Designing a Minibinder for a Bifidobacterium Phage Protein

The target is a phage protein from Bifidobacterium.

Target sequence: MPSIASTAIQWINQHPPDGYTAHGSTPDPRPERYITVQRSGGVRDRYRDDAMLIVQVNAPTRSQAADTAEQVADLLLDMWQLPEIADVEIHSIADVSLNGPPVEHRYQITVEITTTT

Starting binder sequence: DDDDREVVERLAALFEADLARLGEDLGITVTVEAADDGSIEVTFPFTKRELRVKFRITARRVRLIRDEGDEELLERLHRHEMRALLVVIRQQ

Backbone model:
Amino acid sequence: MPSIASTAIQWINQHPPDGYTAHGSTPDPRPERYITVQRSGGVRDRYRDDAMLIVQVNAPTRSQAADTAEQVADLLLDMWQLPEIADVEIHSIADVSLNGPPVEHRYQITVEITTTT
Amino acid sequence: DDDDREVVERLAALFEADLARLGEDLGITVTVEAADDGSIEVTFPFTKRELRVKFRITARRVRLIRDEGDEELLERLHRHEMRALLVVIRQQ
Repeated sequence: MPSIASTAIQWINQHPPDGYTAHGSTPDPRPERYITVQRSGGVRDRYRDDAMLIVQVNAPTRSQAADTAEQVADLLLDMWQLPEIADVEIHSIADVSLNGPPVEHRYQITVEITTTT
Repeated sequence: DDDDREVVERLAALFEADLARLGEDLGITVTVEAADDGSIEVTFPFTKRELRVKFRITARRVRLIRDEGDEELLERLHRHEMRALLVVIRQQ
């Protein structure tokens, strides 16, 4: 069964923001526009897996990273349409830009996705 | 408002405690501020690159903690956001 991180990557890539592709790790060579998804933790019991995912959006400008992060957060919320997804909850959207060198305009979404097991 | 700000300050204090310990290990002074707009700002003054993280907890979650006393939610947000910060730090 694919991981929840892989499921989220596939979901984003079916509906990508223009010019973006989501990846499980930073692509090499790095494009100007990309999204990464990784699992940071979560709690599993007999009936549910509550996964915490970290979704990062890199863009050519800070405002583009912010706008795209809002778009990606909305896209993640739509994952409720998948049969294995019980809930999707955005915890935060954060500016995590690096001042450089090199400058990276980057936003991070923390999202909790609950699947039934 | 003042009640909402108190919840944000409580969360910031939890981050400050953990991040002070991390800062000692890294040889830097990490600062944590509850900003006027209801966000939390964390600054890592790394030698080559300053990392500044600014995030906001949703108004709904603030109200759950404030009005319904959902202390488990506060602890869960703290734990999960600390893990998210560590991801960013590891990328340095």

All structures and outcomes here are computed predictions, not measurements.

Q: The starting binder, the first template, has no reliable pose and so no contacts to assign. Should I expect leucine 77 to phenylalanine and glutamate 81 to alanine, both in helix 3, to change predicted binding?

A: Yes, for the worse. This design also lacks a reliable pose, so contacts cannot explain the drop. The template stays.

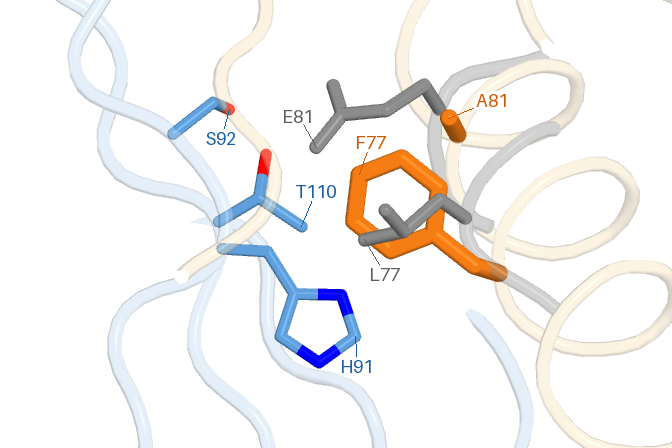
Leucine 77 to phenylalanine and glutamate 81 to alanine near target His91, Ser92 and Thr110, with old side chains gray, new ones orange and target residues blue. These views use one predicted model apiece and draw its polar contacts as dashes; only those that persist from model to model count as bonds in the text.

Q: How do threonine 58 to glutamine, in a loop, and arginine 83 to threonine, in helix 3, affect recognition by this still unplaced binder?

A: Predicted recognition improves, and this becomes the template. A pose emerges in which Gln58 rests against target Ile90 and His91, hydrogen bonding backbone to backbone with the latter. Thr83 sits on target Ser40, where a short side chain may fit more easily, though either mutation could be responsible.

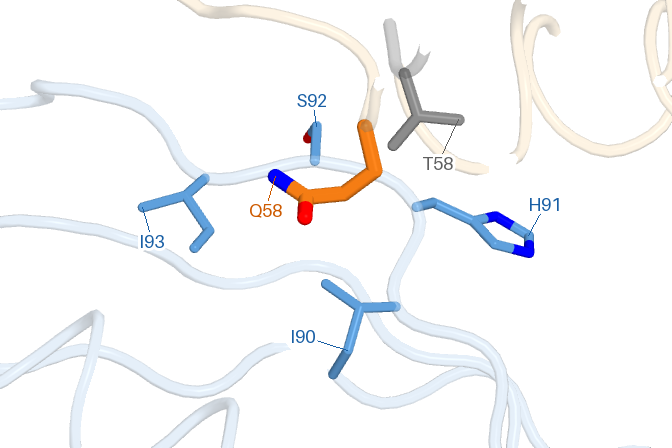
Threonine 58 to glutamine beside target Ile90, His91, Ser92 and Ile93.

Q: Phe55, in strand 3, lies against target Ala94. Which way does affinity move with phenylalanine 55 to leucine?

A: Sharply upward, in the prediction, making this the template. Leu55 touches both Ser92 and Ala94 of the target. Binder Arg56 gains a backbone hydrogen bond with target Ile93 and a salt bridge with target Glu70, while binder Arg49 reaches target Gly100. The smaller leucine probably lets the two strands lie close enough to pair.

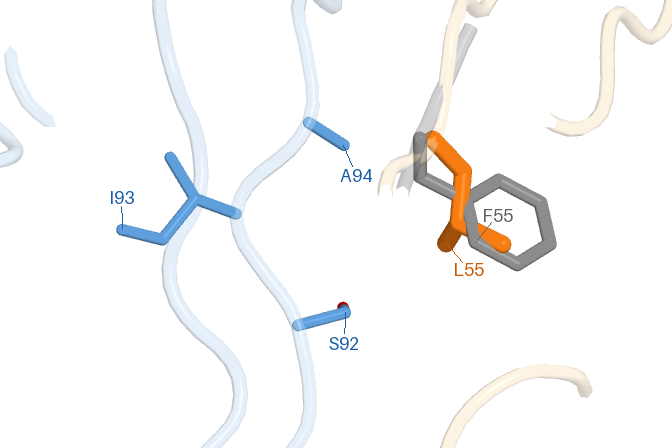
Phenylalanine 55 to leucine beside target Ser92, Ile93 and Ala94.

Q: Glu41 in strand 2 has no lasting target contact, Val87 in helix 3 rests on target Gln38 and Ile54, and the terminal Gln92 grazes target Leu98. Do glutamate 41 to aspartate, valine 87 to arginine and glutamine 92 to asparagine affect binding?

A: They don't appear to in the model, so the template stays. Arg87 keeps the contact with target Ile54 and hydrogen bonds to target Gln38. Asp41 stays off the interface, Asn92 only brushes target Leu98 and Arg106, and binder Arg49 loses its packing on target Leu98 and Gly100.

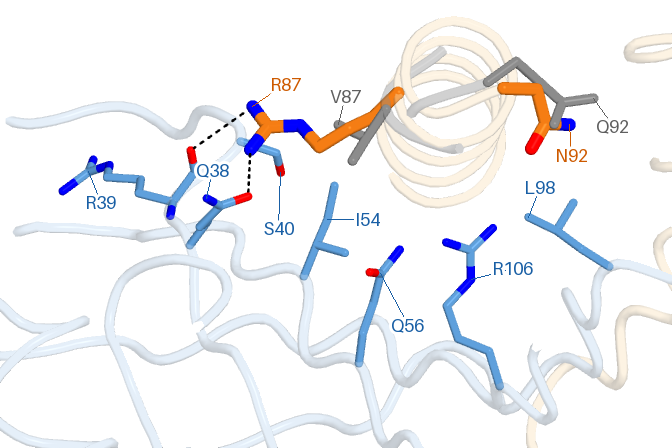
Valine 87 to arginine and glutamine 92 to asparagine, with target Gln38, Ile54, Leu98 and Arg106.

Q: Leu55 contacts target Ser92 and Ala94, nearby Ile57 skims target His91 and Ser92, and Gln92 grazes target Leu98. Should I expect leucine 55 to valine, isoleucine 57 to serine and glutamine 92 to methionine to leave binding intact?

A: No, predicted binding is far worse, and the design is dropped. No reliable pose remains. Shrinking two hydrophobic side chains may undermine the pairing strand, although the mutations are not tested separately.

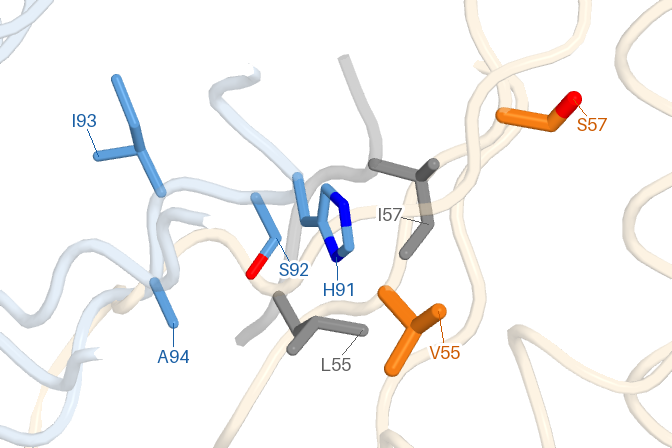
Leucine 55 to valine and isoleucine 57 to serine, overlaid on the template's pose near target His91 through Ala94.

Q: Phe46, in a loop, has no stable target contact, while Val87 touches target Gln38 and Ile54. What do phenylalanine 46 to lysine and valine 87 to arginine do to recognition?

A: Predicted recognition suffers badly, with no dependable pose, and the template stays. Since Arg87 is tolerated in an earlier design, suspicion falls on Lys46. The phenylalanine may support the binder's own fold.

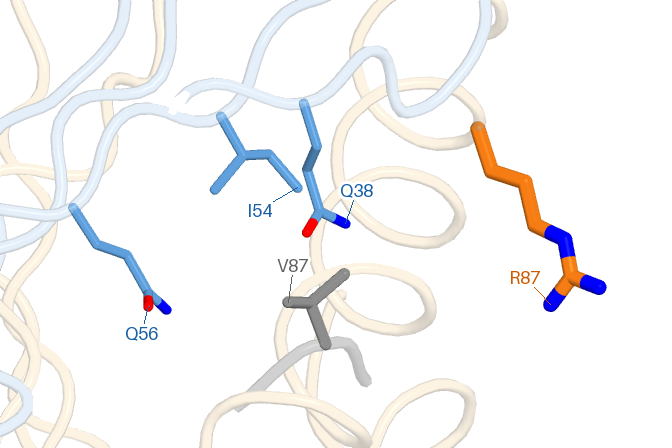
Valine 87 to arginine, overlaid on the template's pose near target Gln38, Ile54 and Gln56.

Q: Lys54 in strand 3 pairs through its backbone with target Asp95. Gln58 contacts target Ile90, His91 and Ile93. Arg61 in helix 2 lies on target Glu89 and His91, forming a salt bridge with the glutamate. Where does affinity go with lysine 54 to asparagine, glutamine 58 to arginine and arginine 61 to valine?

A: Predicted affinity rises, and this becomes the template. Asn54 and Arg58 retain the backbone bonds, Val61 still covers target Glu89 and His91, and the salt bridges change hands. Arg58 replaces binder Arg56 at target Glu70, and binder Arg60 engages target Glu89 as binder Arg61 and Arg76 give it up. Binder Arg49 also leaves target Leu98. The charges may now be better placed, but no single mutation can take the credit.

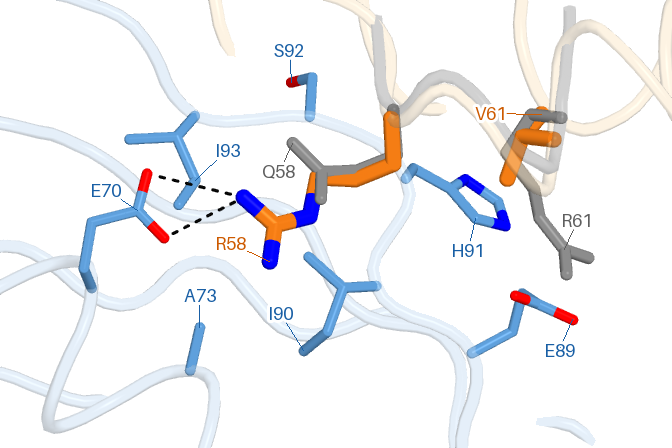
Glutamine 58 to arginine and arginine 61 to valine, with target Glu70, Glu89, Ile90 and His91.

Q: Arg56 bonds through its backbone to target Ile93, and Gln92 grazes target Leu98. Do arginine 56 to glutamate and glutamine 92 to asparagine affect binding?

A: Not appreciably, by prediction, and the template stays. Glu56 keeps the backbone bond and Asn92 settles on target Leu98, with a little added packing elsewhere. The charge reversal is probably tolerated because position 56 now contributes mainly its backbone.

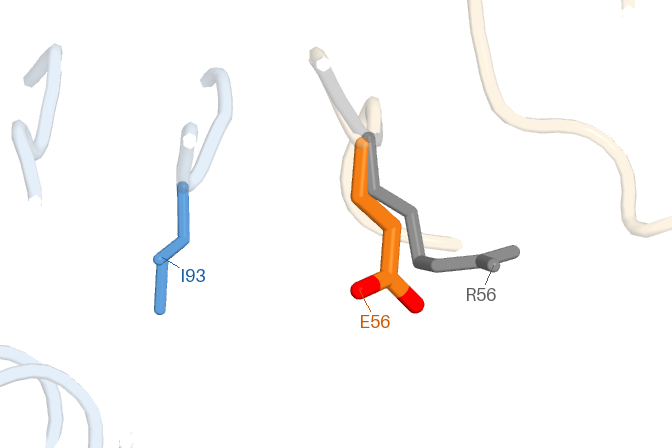
Arginine 56 to glutamate beside target Ile93.

Q: Leu64 in helix 2 just reaches target Glu89, Val87 rests on target Gln38 and Ile54, and Gln92 skims target Leu98. Should I expect leucine 64 to arginine, valine 87 to arginine and glutamine 92 to asparagine to change binding?

A: Predicted binding stays about level, so none is kept. Arg64 forms a salt bridge with target Glu89, but binder Arg60 loses its own, which suggests an even trade. Arg87 adds a hydrogen bond to target Gln38, and Asn92 remains marginal.

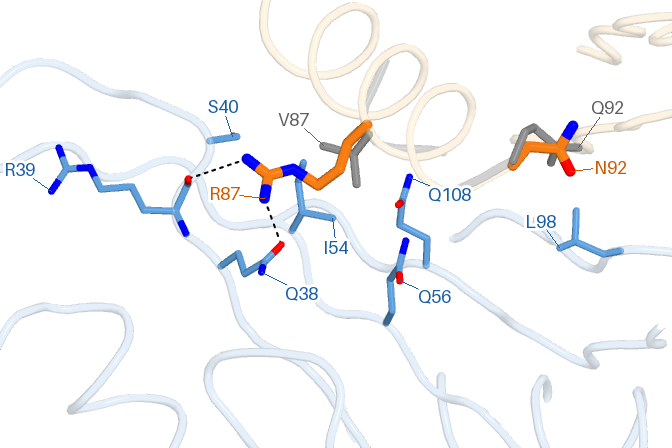
Valine 87 to arginine and glutamine 92 to asparagine, with target Gln38, Ile54 and Leu98.

Q: What does valine 87 to arginine alone, at its contact with target Gln38 and Ile54, do to recognition?

A: Modelled recognition looks essentially the same, and the valine stays. Arginine still lies on target Ile54, and its hydrogen bond to target Gln38 may merely replace the valine's packing there.

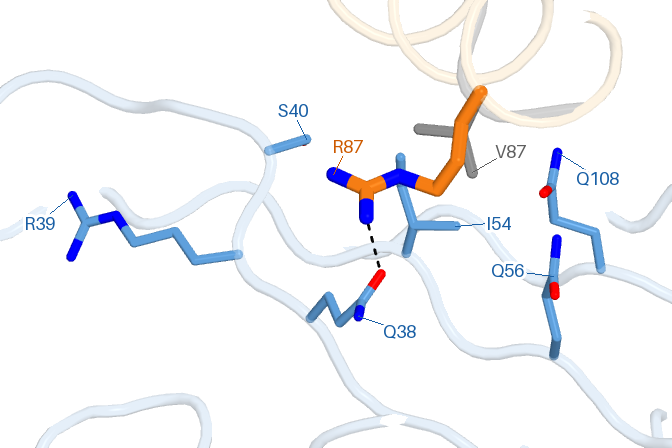
Valine 87 to arginine near target Gln38, Ser40 and Ile54.

Q: Which way does affinity move with only glutamine 92 to asparagine, at the tip that brushes target Leu98?

A: Predicted affinity stays put, as does the template. Asn92 makes the same glancing contact, probably too slight to matter.

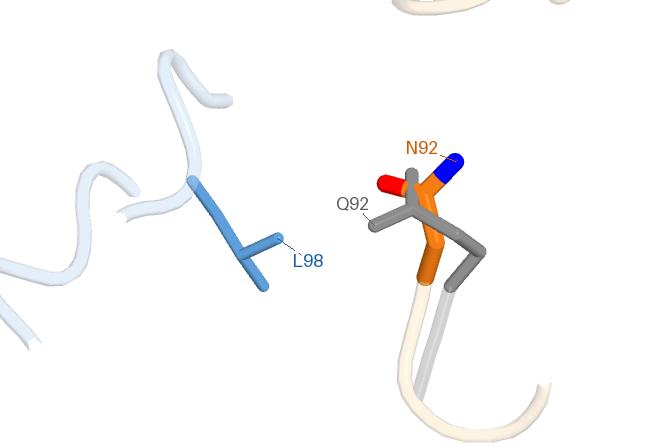
Glutamine 92 to asparagine beside target Leu98.

Q: Arg56 pairs with target Ile93, and Val87 touches target Gln38 and Ile54. Do arginine 56 to glutamate and valine 87 to arginine together affect binding?

A: They don't appear to in the prediction, and neither is adopted. Glu56 holds its backbone bond but sits near the like charge of target Glu70. Arg87 hydrogen bonds to target Gln38 and the backbone of target Arg39. Any repulsion seems small or offset.

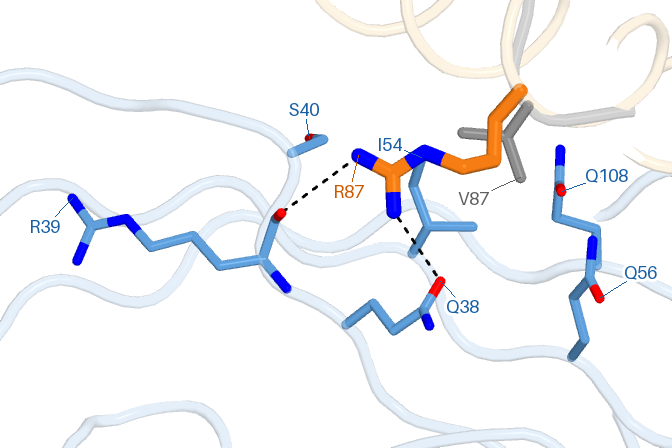
Valine 87 to arginine near target Gln38, Arg39 and Ile54.

Q: Asn54 pairs with target Asp95, Val61 covers target Glu89 and His91, and Glu81 hydrogen bonds to target Ser92 and Thr110. Should I expect asparagine 54 to lysine, valine 61 to glutamine and glutamate 81 to asparagine to leave binding intact?

A: No, predicted binding falls steeply, and the template stays. Lys54 keeps the pairing. Gln61 trades its packing for a hydrogen bond to the backbone of target Ile90, and Asn81 bonds to target His91 and Ser92 but loses Thr110. Binder Arg58 lets go of target Glu70 and His91. Despite new contacts elsewhere, that end of the strand pairing seems disrupted, perhaps by the mutations at 61 or 81, since earlier templates carry Lys54.

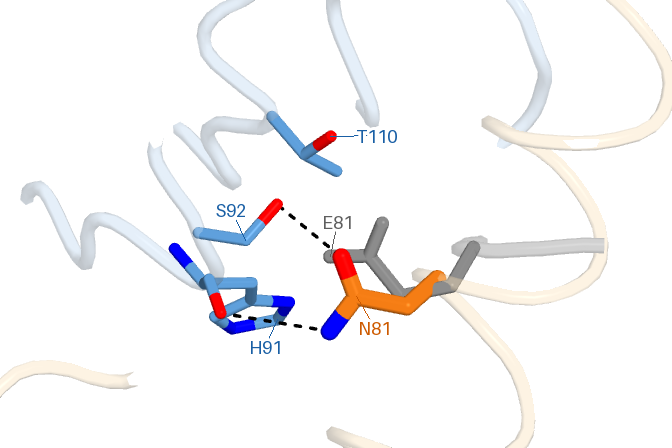
Glutamate 81 to asparagine near target His91, Ser92 and Thr110.

Q: Arg58 bridges to target Glu70 and lies along target Ile90 and His91, while Glu81 bonds to target Ser92 and Thr110. How do arginine 58 to leucine and glutamate 81 to threonine affect recognition?

A: Predicted recognition suffers, so both are discarded. Leu58 keeps the packing and backbone bond, and binder Arg56 takes over the salt bridge to target Glu70. Thr81 makes no lasting target contact and is probably too short, though the loss at 58 may also count.

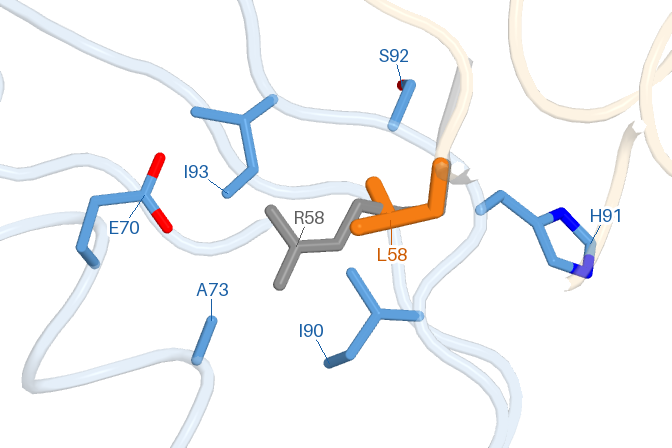
Arginine 58 to leucine near target Glu70, Ile90, His91 and Ser92.

Q: In strand 3, Val53 rests on target Val96 and Arg56 pairs with target Ile93. Where does affinity go with valine 53 to histidine and arginine 56 to histidine?

A: Downward, as modelled, and the template stays. His53 touches target Ala94 and Val96, His56 keeps the backbone bond, and binder Val87 slips off target Gln38. Because position 56 tolerates even glutamate, the likelier cause is a bulky, polar ring at the hydrophobic contact of position 53.

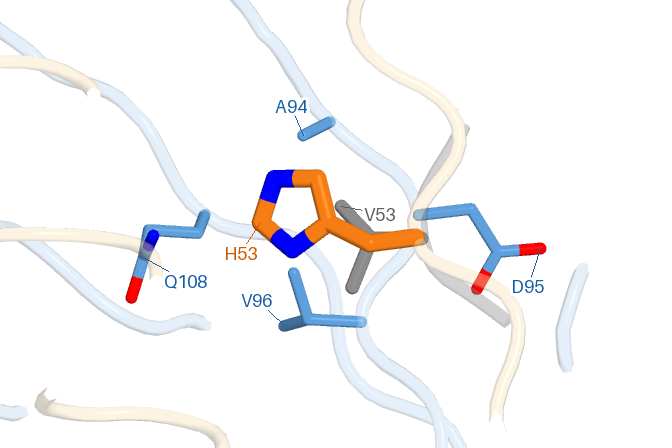
Valine 53 to histidine near target Ala94, Asp95 and Val96.

Q: Val8, in helix 1, has no steady contact with the target. Does valine 8 to leucine affect binding?

A: It doesn't appear to in the model, and the template stays. Leu8 is likewise off the interface, which probably explains the result.

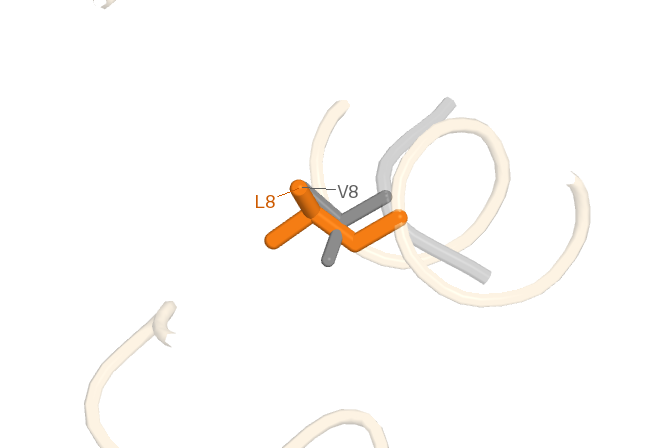
Valine 8 to leucine, with no target residue close enough to draw.

The best design carries lysine 54 to asparagine, phenylalanine 55 to leucine, threonine 58 to arginine, arginine 61 to valine and arginine 83 to threonine. It has a confidently modelled interface and is predicted to bind far better than the start.

Final binder sequence: DDDDREVVERLAALFEADLARLGEDLGITVTVEAADDGSIEVTFPFTKRELRVNLRIRARVVRLIRDEGDEELLERLHRHEMTALLVVIRQQ

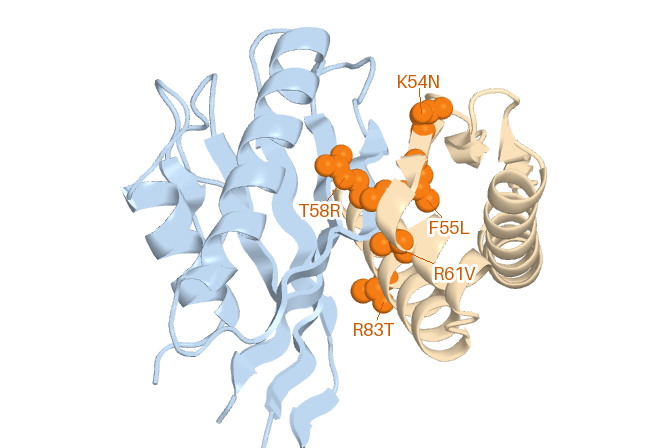
The whole final complex, with the target pale blue, the binder pale orange and side chains that differ from the start as orange spheres.

The predictions favor a binder that pairs its backbone at positions 54, 56 and 58 with target Asp95, Ile93 and His91. Beside those bonds they favor modest hydrophobic side chains: leucine at 55 over target Ser92 and Ala94, valine at 53 on target Val96, and valine at 61 on target Glu89 and His91. Arginines at 58 and 60 meet target Glu70 and Glu89.

Helix 3 covers the adjoining sheet. Its Glu81 has the reach to bond with target Ser92 and Thr110, His80 bonds to target Ser40 and His91, Arg76 bridges to target Glu112, and the small Thr83 and Ala84 sit on target Ser40 and Ile54.

The predictions argue against phenylalanine at 55 and, less directly, against histidine at 53, shorter residues at 81, trimming 55 and 57 together, and lysine at 46. Arginine at 87, glutamate at 56 and asparagine at 92 are tolerated but bring no predicted gain.